Designing a minibinder against a Streptomyces DUF4240 protein

The target is a DUF4240 domain-containing protein from Streptomyces. Nothing here was tested at the bench: every structure and every effect on binding is a model's prediction.

Target sequence: MDVDRFWQLIETARASAATVGKPLDEVMVSLLAERPSQEILAYAARFDAVHDGLYRWDVWAAAYLMGGGCSDDSFIDFRAGVIALGREWYERTAADPDSLAGHPAVVAYRDEACSTRT

Starting binder, 93 residues: MEELLRRGDRELERSFPRLFSAFGITREEVRARYREILEVAEERGILERVEVAPYLLAGLYVVIKRKGLELPFPFSGRRREEARELVEAVLSR

Structure prediction before any mutation:
């Protein structure tokens, strides 16, 4: 899946989730349920690539220091949470992990509840 | 060993989050502890299992422990045992 299309889907789901007050992952499932299976698989592959783009020492160290800890397993969920914040915050985090300290939702996302939003 | 050190140096020079300054942690401290972890791994014949990002974080943890800060051990699963042994060997020196 094209990266611009991927972020278009994420931003659509984020807007809908905010409007209806539902978790992002629940809204994303609904959005994709009516799509061809080929598009669903292409979305999943792009998500994995975007998620892997944050598998870096500096991102992990920042998550660890901000959160008072971040295990291997928690880091998986942390990175998914950054994607859920949208393209702007993802790109800021990738460019400068310290920027996460300035996002109120990131402090809340360090809570285990953030891992359910994919 | 030289390649892992070079890659670790590149990662530390590329990005060192400003949050470390709030904890009094320097790039040089993390680099030194990462090198010590690699030396122990080489002595134990497990250098091939070292990954740059996780083991830079292990180096950071050693710095944290030596400063007397209370942060939890950063690894789980299979990596937990291996990383703990290396970290404890470095802390004993």
């Amino acid at each position: 899946m094209d990266v611009d299309r991927f972020w278009q889907l994420i931003e659509t789901a984020r807007a809908s989730a905010a409007t209806v007050g539902k978790p992002l992952d629940e809204v994303m499932v609904s959005l994709l349920a009516e799509r061809p299976s080929q598009e669903i698989l292409a979305y999943a592959a792009r998500f994995d690539a975007v998620h892997d783009g944050l598998y870096r020492w500096d991102v992990w160290a920042a998550a660890y220091l901000m959160g008072g800890g971040c295990s291997d397993d928690s880091f998986i969920d942390f990175r998914a949470g950054v994607i859920a914040l949208g393209r702007e915050w993802y790109e800021r985090t990738a460019a400068d992990p310290d920027s996460l300290a300035g996002h109120p939702a990131v402090v809340a996302y360090r809570d285990e509840a953030c891992s359910t939003r994919t | 060993m030289e390649e892992l050190l070079r890659r670790g140096d590149r990662e530390l020079e590329r990005s060192f989050p400003r949050l470390f300054s709030a904890f009094g942690i320097t790039r040089e401290e993390v680099r030194a502890r990462y090198r010590e972890i690699l030396e122990v791994a080489e002595e134990r014949g497990i250098l091939e299992r070292v990954e740059v990002a996780p083991y830079l974080l292990a180096g950071l943890y050693v710095v944290i422990k030596r400063k007397g800060l209370e942060l939890p051990f950063p690894f789980s699963g299979r990596r937990r045992e291996e990383a703990r042994e290396l970290v404890e060997a470095v802390l004993s020196r």

The binder's helices 2 and 4 settle against a largely hydrophobic stretch of target helix bearing W57, W60, A61, Y64 and L65. At the edges, binder R18 forms salt bridges with target D96 and D98, and binder R79 with target D72. Each design modifies the baseline, the best design so far, which is initially this one.

Should L56->N with R79->F go into affinity maturation? No; the pair is predicted to undermine binding severely. In the baseline, L56 in binder helix 4 rests on target W57, and R79 in helix 5 pairs with target D72. The variant has no reliable placement, perhaps because it gives up both a hydrophobic contact and a charge pair.

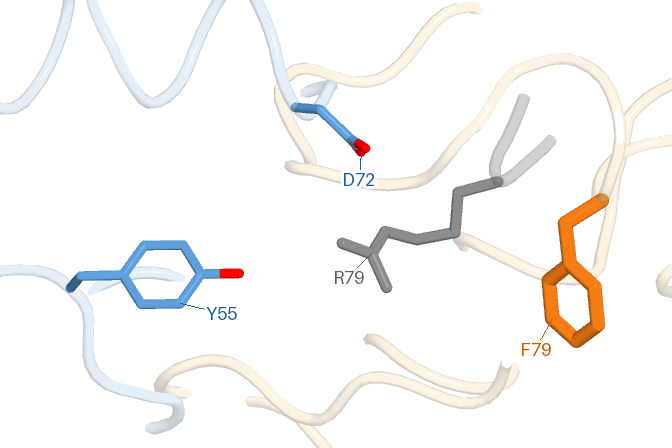
R79->F near target Y55 and D72, overlaid on the baseline pose, with the old side chain gray, the new one orange and target residues blue. In every panel, a dashed line is a polar contact in that particular model; the text follows the consensus of the predictions, so the two can differ.

Would you keep or drop the design with F16->P and L57->V? Keep it; predicted binding improves. Binder loop position 16 switches from target W57 to D58, A61 and A62. In helix 4, the smaller valine retains target W60 and trades A61 and Y64 for W57, while binder S15 gains a hydrogen bond to W57. Less bulk may allow a closer fit. This becomes the baseline.

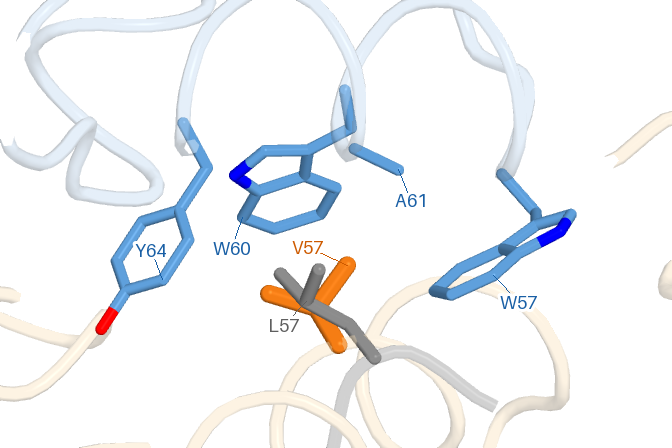
L57->V among target W57, W60, A61 and Y64.

Do E11->L and L60->K help or harm? They harm predicted binding greatly, leaving no dependable pose. Baseline E11, in helix 1, touches target W57, while L60, in helix 4, nestles among target W57, A61, Y64 and L65. Burying a charged lysine there is the likelier problem, though neither change is tried alone.

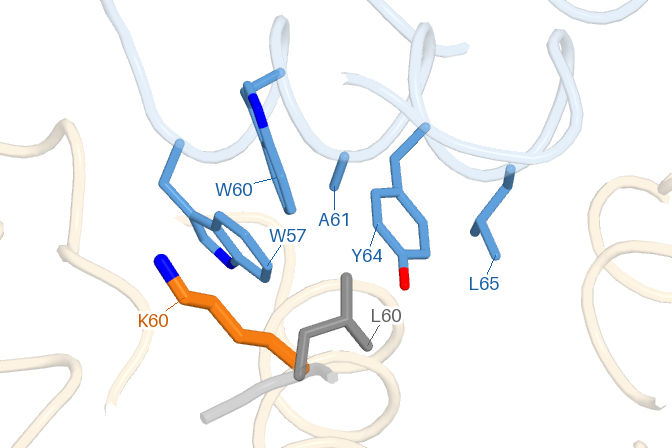
L60->K beside target W57, A61, Y64 and L65.

Would L19->W with L56->E be a step backward? Yes, modelled binding worsens sharply. Baseline L19, in helix 2, contacts target A62, M66 and D98. The model cannot place the variant with confidence; tryptophan may crowd that site, and glutamate puts a charge where leucine covered target W57.

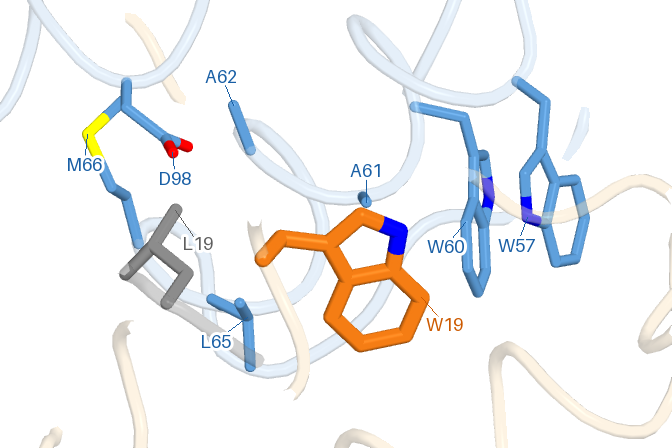
L19->W near target A62, M66 and D98.

Should the design with F23->Y and L56->T bind worse than the baseline? Yes, it is predicted to. In helix 2, tyrosine keeps phenylalanine's contact with target L65 and adds a hydrogen bond to its backbone. Threonine still touches target W57, but binder A53 no longer does. Poorer coverage of that ring may outweigh the new bond.

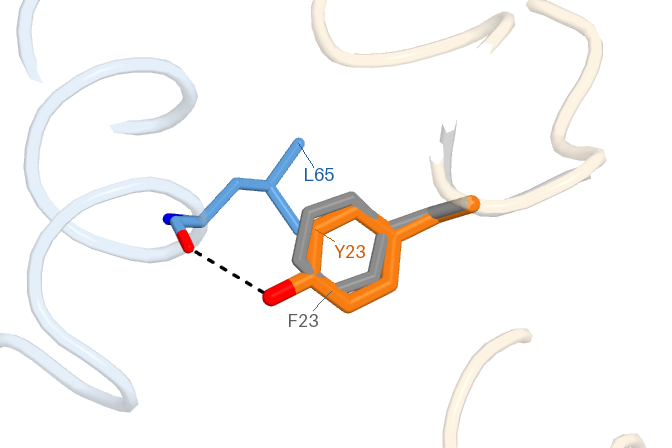
F23->Y beside target L65.

Do F20->Y and V57->I belong in affinity maturation? They are optional; predicted binding is about the same. Binder position 20, in helix 2, keeps target W57 but loses L65. Isoleucine adds contact with target A61, while binder P16 loses A61 and A62. Gains and losses may cancel, and the baseline stays.

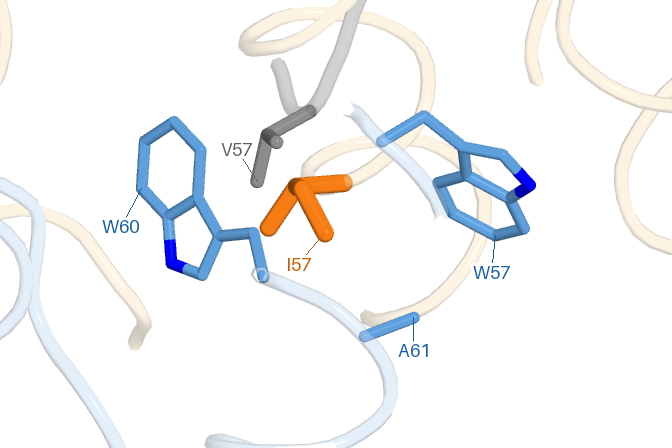
V57->I with target W57, W60 and A61.

Is the design with P17->D and F20->M one to keep? Yes; computed binding improves. Binder position 17, in helix 2, goes from grazing target D98 to making a backbone hydrogen bond with it, plausibly because aspartate has the amide hydrogen proline lacks. Flexible methionine preserves contacts with target W57 and L65, and binder R14 gains bonds to target D58 and A94. Both changes join the baseline.

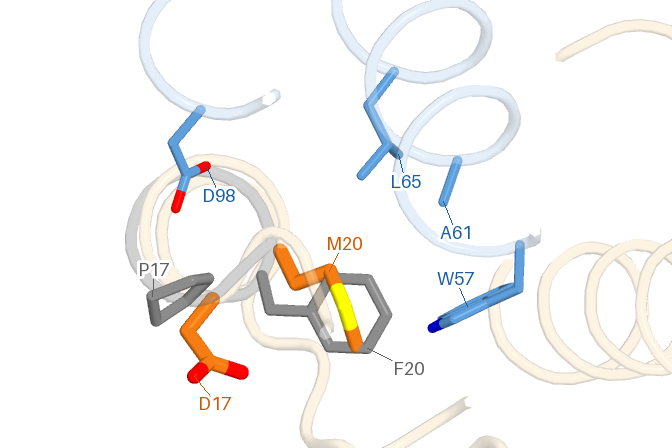
F20->M and P17->D with target W57, A61, L65 and D98.

Put plainly, do R14->V and F75->Y help or harm? They are predicted to do great harm, and no trustworthy pose emerges. Valine cannot reproduce the salt bridge from binder loop residue R14 to target D58, or its side chain's hydrogen bonding. Tyrosine adds a hydroxyl where binder loop residue F75 lies against target W60 and D72. Either could be responsible.

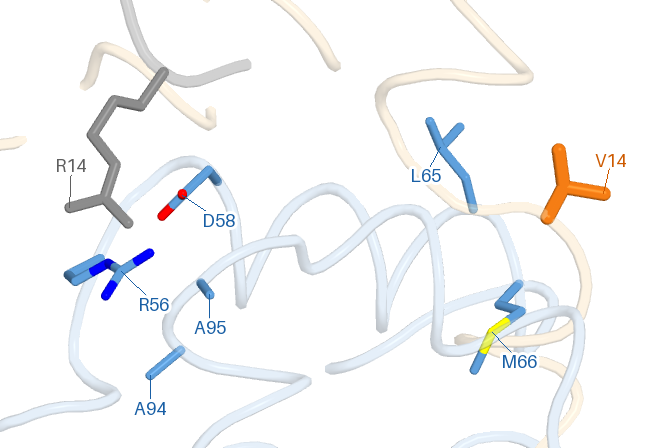
R14->V near target R56, D58 and A94, overlaid on the baseline pose.

Would E51->W with F75->N set the binder back? Yes, expected binding worsens. Binder loop position 51 only brushes target Y55, before and after. Asparagine largely gives up phenylalanine's contacts with target W60 and D72, and binder S76 and G77 lose hydrogen bonds to target S71 and D72. The ring may steady this loop.

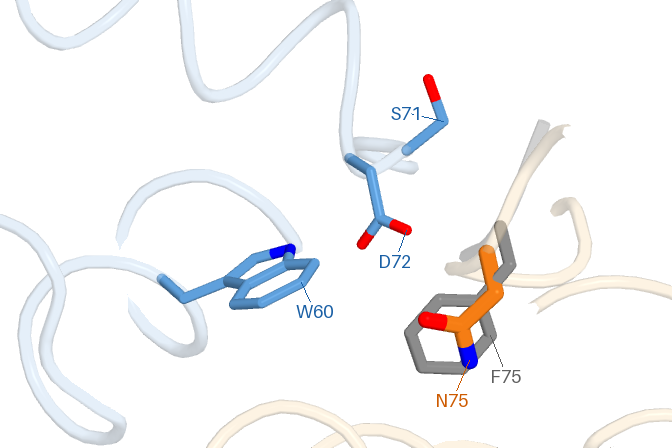
F75->N near target W60, S71 and D72.

Should L56->W with Y61->D bind worse than the baseline? Yes, far worse by prediction, with no convincing placement. Tryptophan may be too bulky for leucine's spot against target W57. Binder Y61 hardly reaches target Y64, so any cost of aspartate might come from destabilizing helix 4.

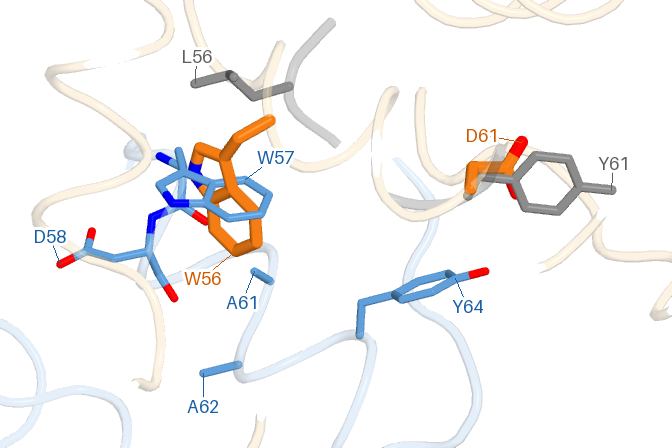
L56->W and Y61->D near target W57 and Y64, overlaid on the baseline pose.

Should R18->W and L19->M go forward for maturation? That is optional; modelled binding is essentially unchanged. Both helix 2 positions keep their backbone hydrogen bonds to target D98, which may explain the tolerance. Methionine retains target A62 and M66 and also reaches A101. The baseline stays.

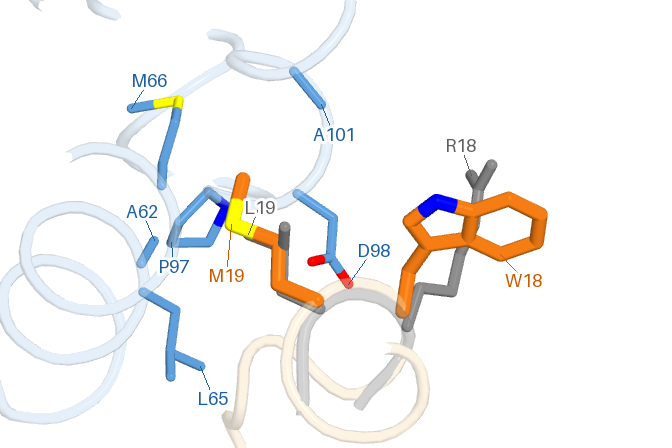
L19->M and R18->W near target A62, M66, D98 and A101.

Would you keep or drop D17->P with L71->V? Drop it; predicted binding suffers. Restoring proline removes the backbone hydrogen bond to target D98, consistent with the earlier gain. In the binder's loop, the shorter valine holds target Y64 but loses G68, which may also matter.

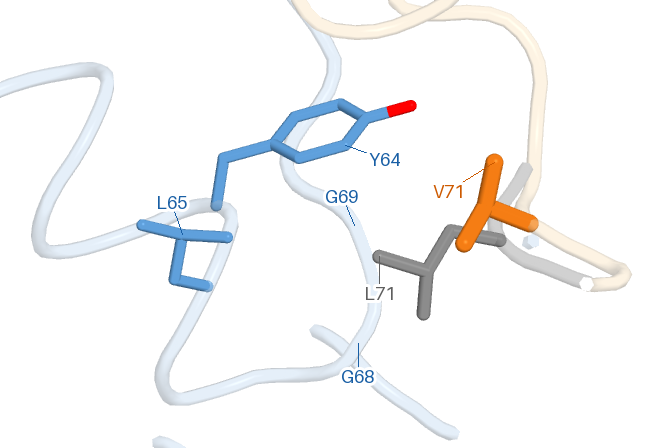
L71->V near target Y64, G68 and G69.

Do A53->Q and L56->N help or harm? They harm computed binding badly, and the pose becomes uncertain. In baseline helix 4, A53 fits against target R56 and W57, and L56 against W57. Two polar amides probably suit this snug, hydrophobic spot poorly.

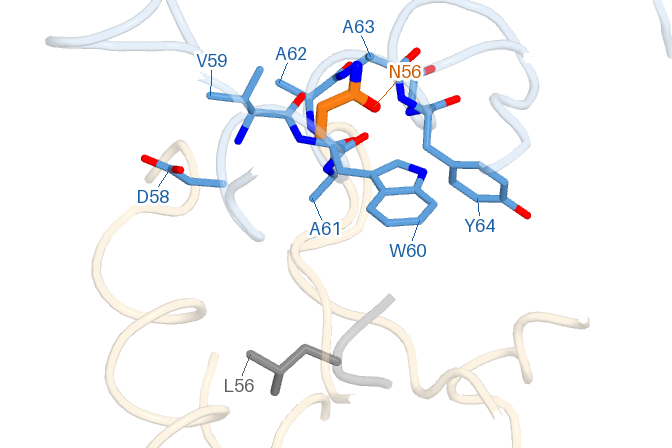
L56->N near target W60, A61 and Y64, overlaid on the baseline pose.

Would E11->M with L12->S be a step backward? No, it is a predicted step forward. In helix 1, methionine lies against target W57 as glutamate did, with a backbone hydrogen bond, while serine mostly withdraws from leucine's contact there. An uncharged, flexible chain may suit the ring better, but the contacts do not clearly explain the gain. This becomes the baseline.

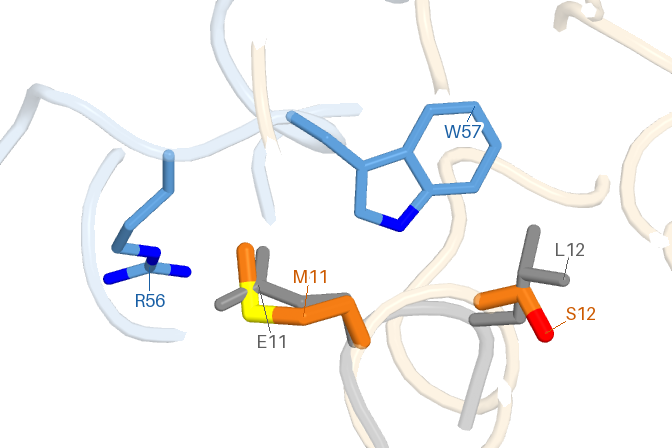
E11->M and L12->S beside target R56 and W57.

Should L19->T with L71->F bind worse than the baseline? Yes, it is expected to be much worse, and it finds no reliable pose. Threonine may be too short and polar to replace L19 against target A62, L65 and A101. Phenylalanine may fit poorly where L71 meets target Y64 and G68.

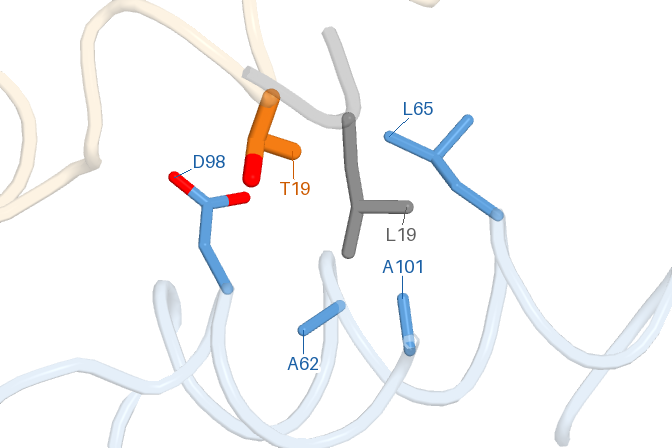
L19->T near target A62, L65, D98 and A101, overlaid on the baseline pose.

Should L56->Y with F75->K enter affinity maturation? No; predicted binding falls steeply. Tyrosine still touches target W57, but binder A53 loses that contact. Lysine gives up phenylalanine's hold on target W60 and D72 and finds no lasting partner, despite the nearby negative charge. Shape seems to matter more than charge here.

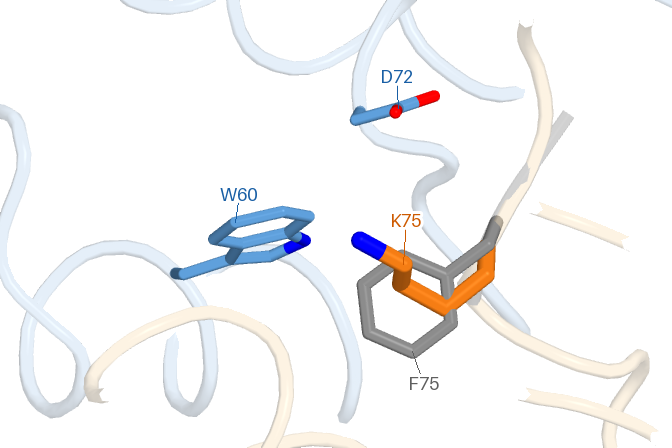
F75->K near target W60 and D72.

The best design carries E11->M, L12->S, F16->P, P17->D, F20->M and L57->V. It has a confidently modelled interface and is predicted to bind far better than the start.

Final binder: MEELLRRGDRMSERSPDRLMSAFGITREEVRARYREILEVAEERGILERVEVAPYLVAGLYVVIKRKGLELPFPFSGRRREEARELVEAVLSR

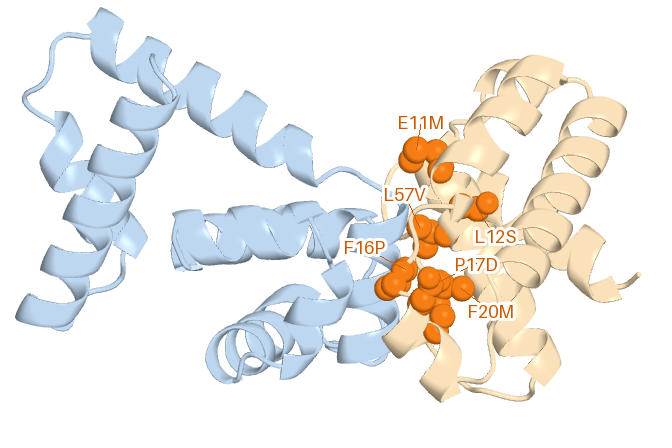
The final complex, with the target pale blue, the binder pale orange and side chains that differ from the start as orange spheres.

The predictions favor surrounding target W57 with nonpolar side chains of modest size: binder M11, M20, A53, L56 and V57. They also favor compact P16 against target A61 and A62, leucines at binder 60 and 71 beside target Y64, and phenylalanine at 75 against target W60. Leucine or methionine suits binder 19, and positions 17 to 19 should remain able to make backbone hydrogen bonds with target D98.

Because changes always come in pairs, individual effects remain inferences. Still, every design replacing binder L56 or F75 is predicted to bind worse. The predictions argue against polar, charged or bulky aromatic residues at 56, lysine at 60 or 75, and proline at 17.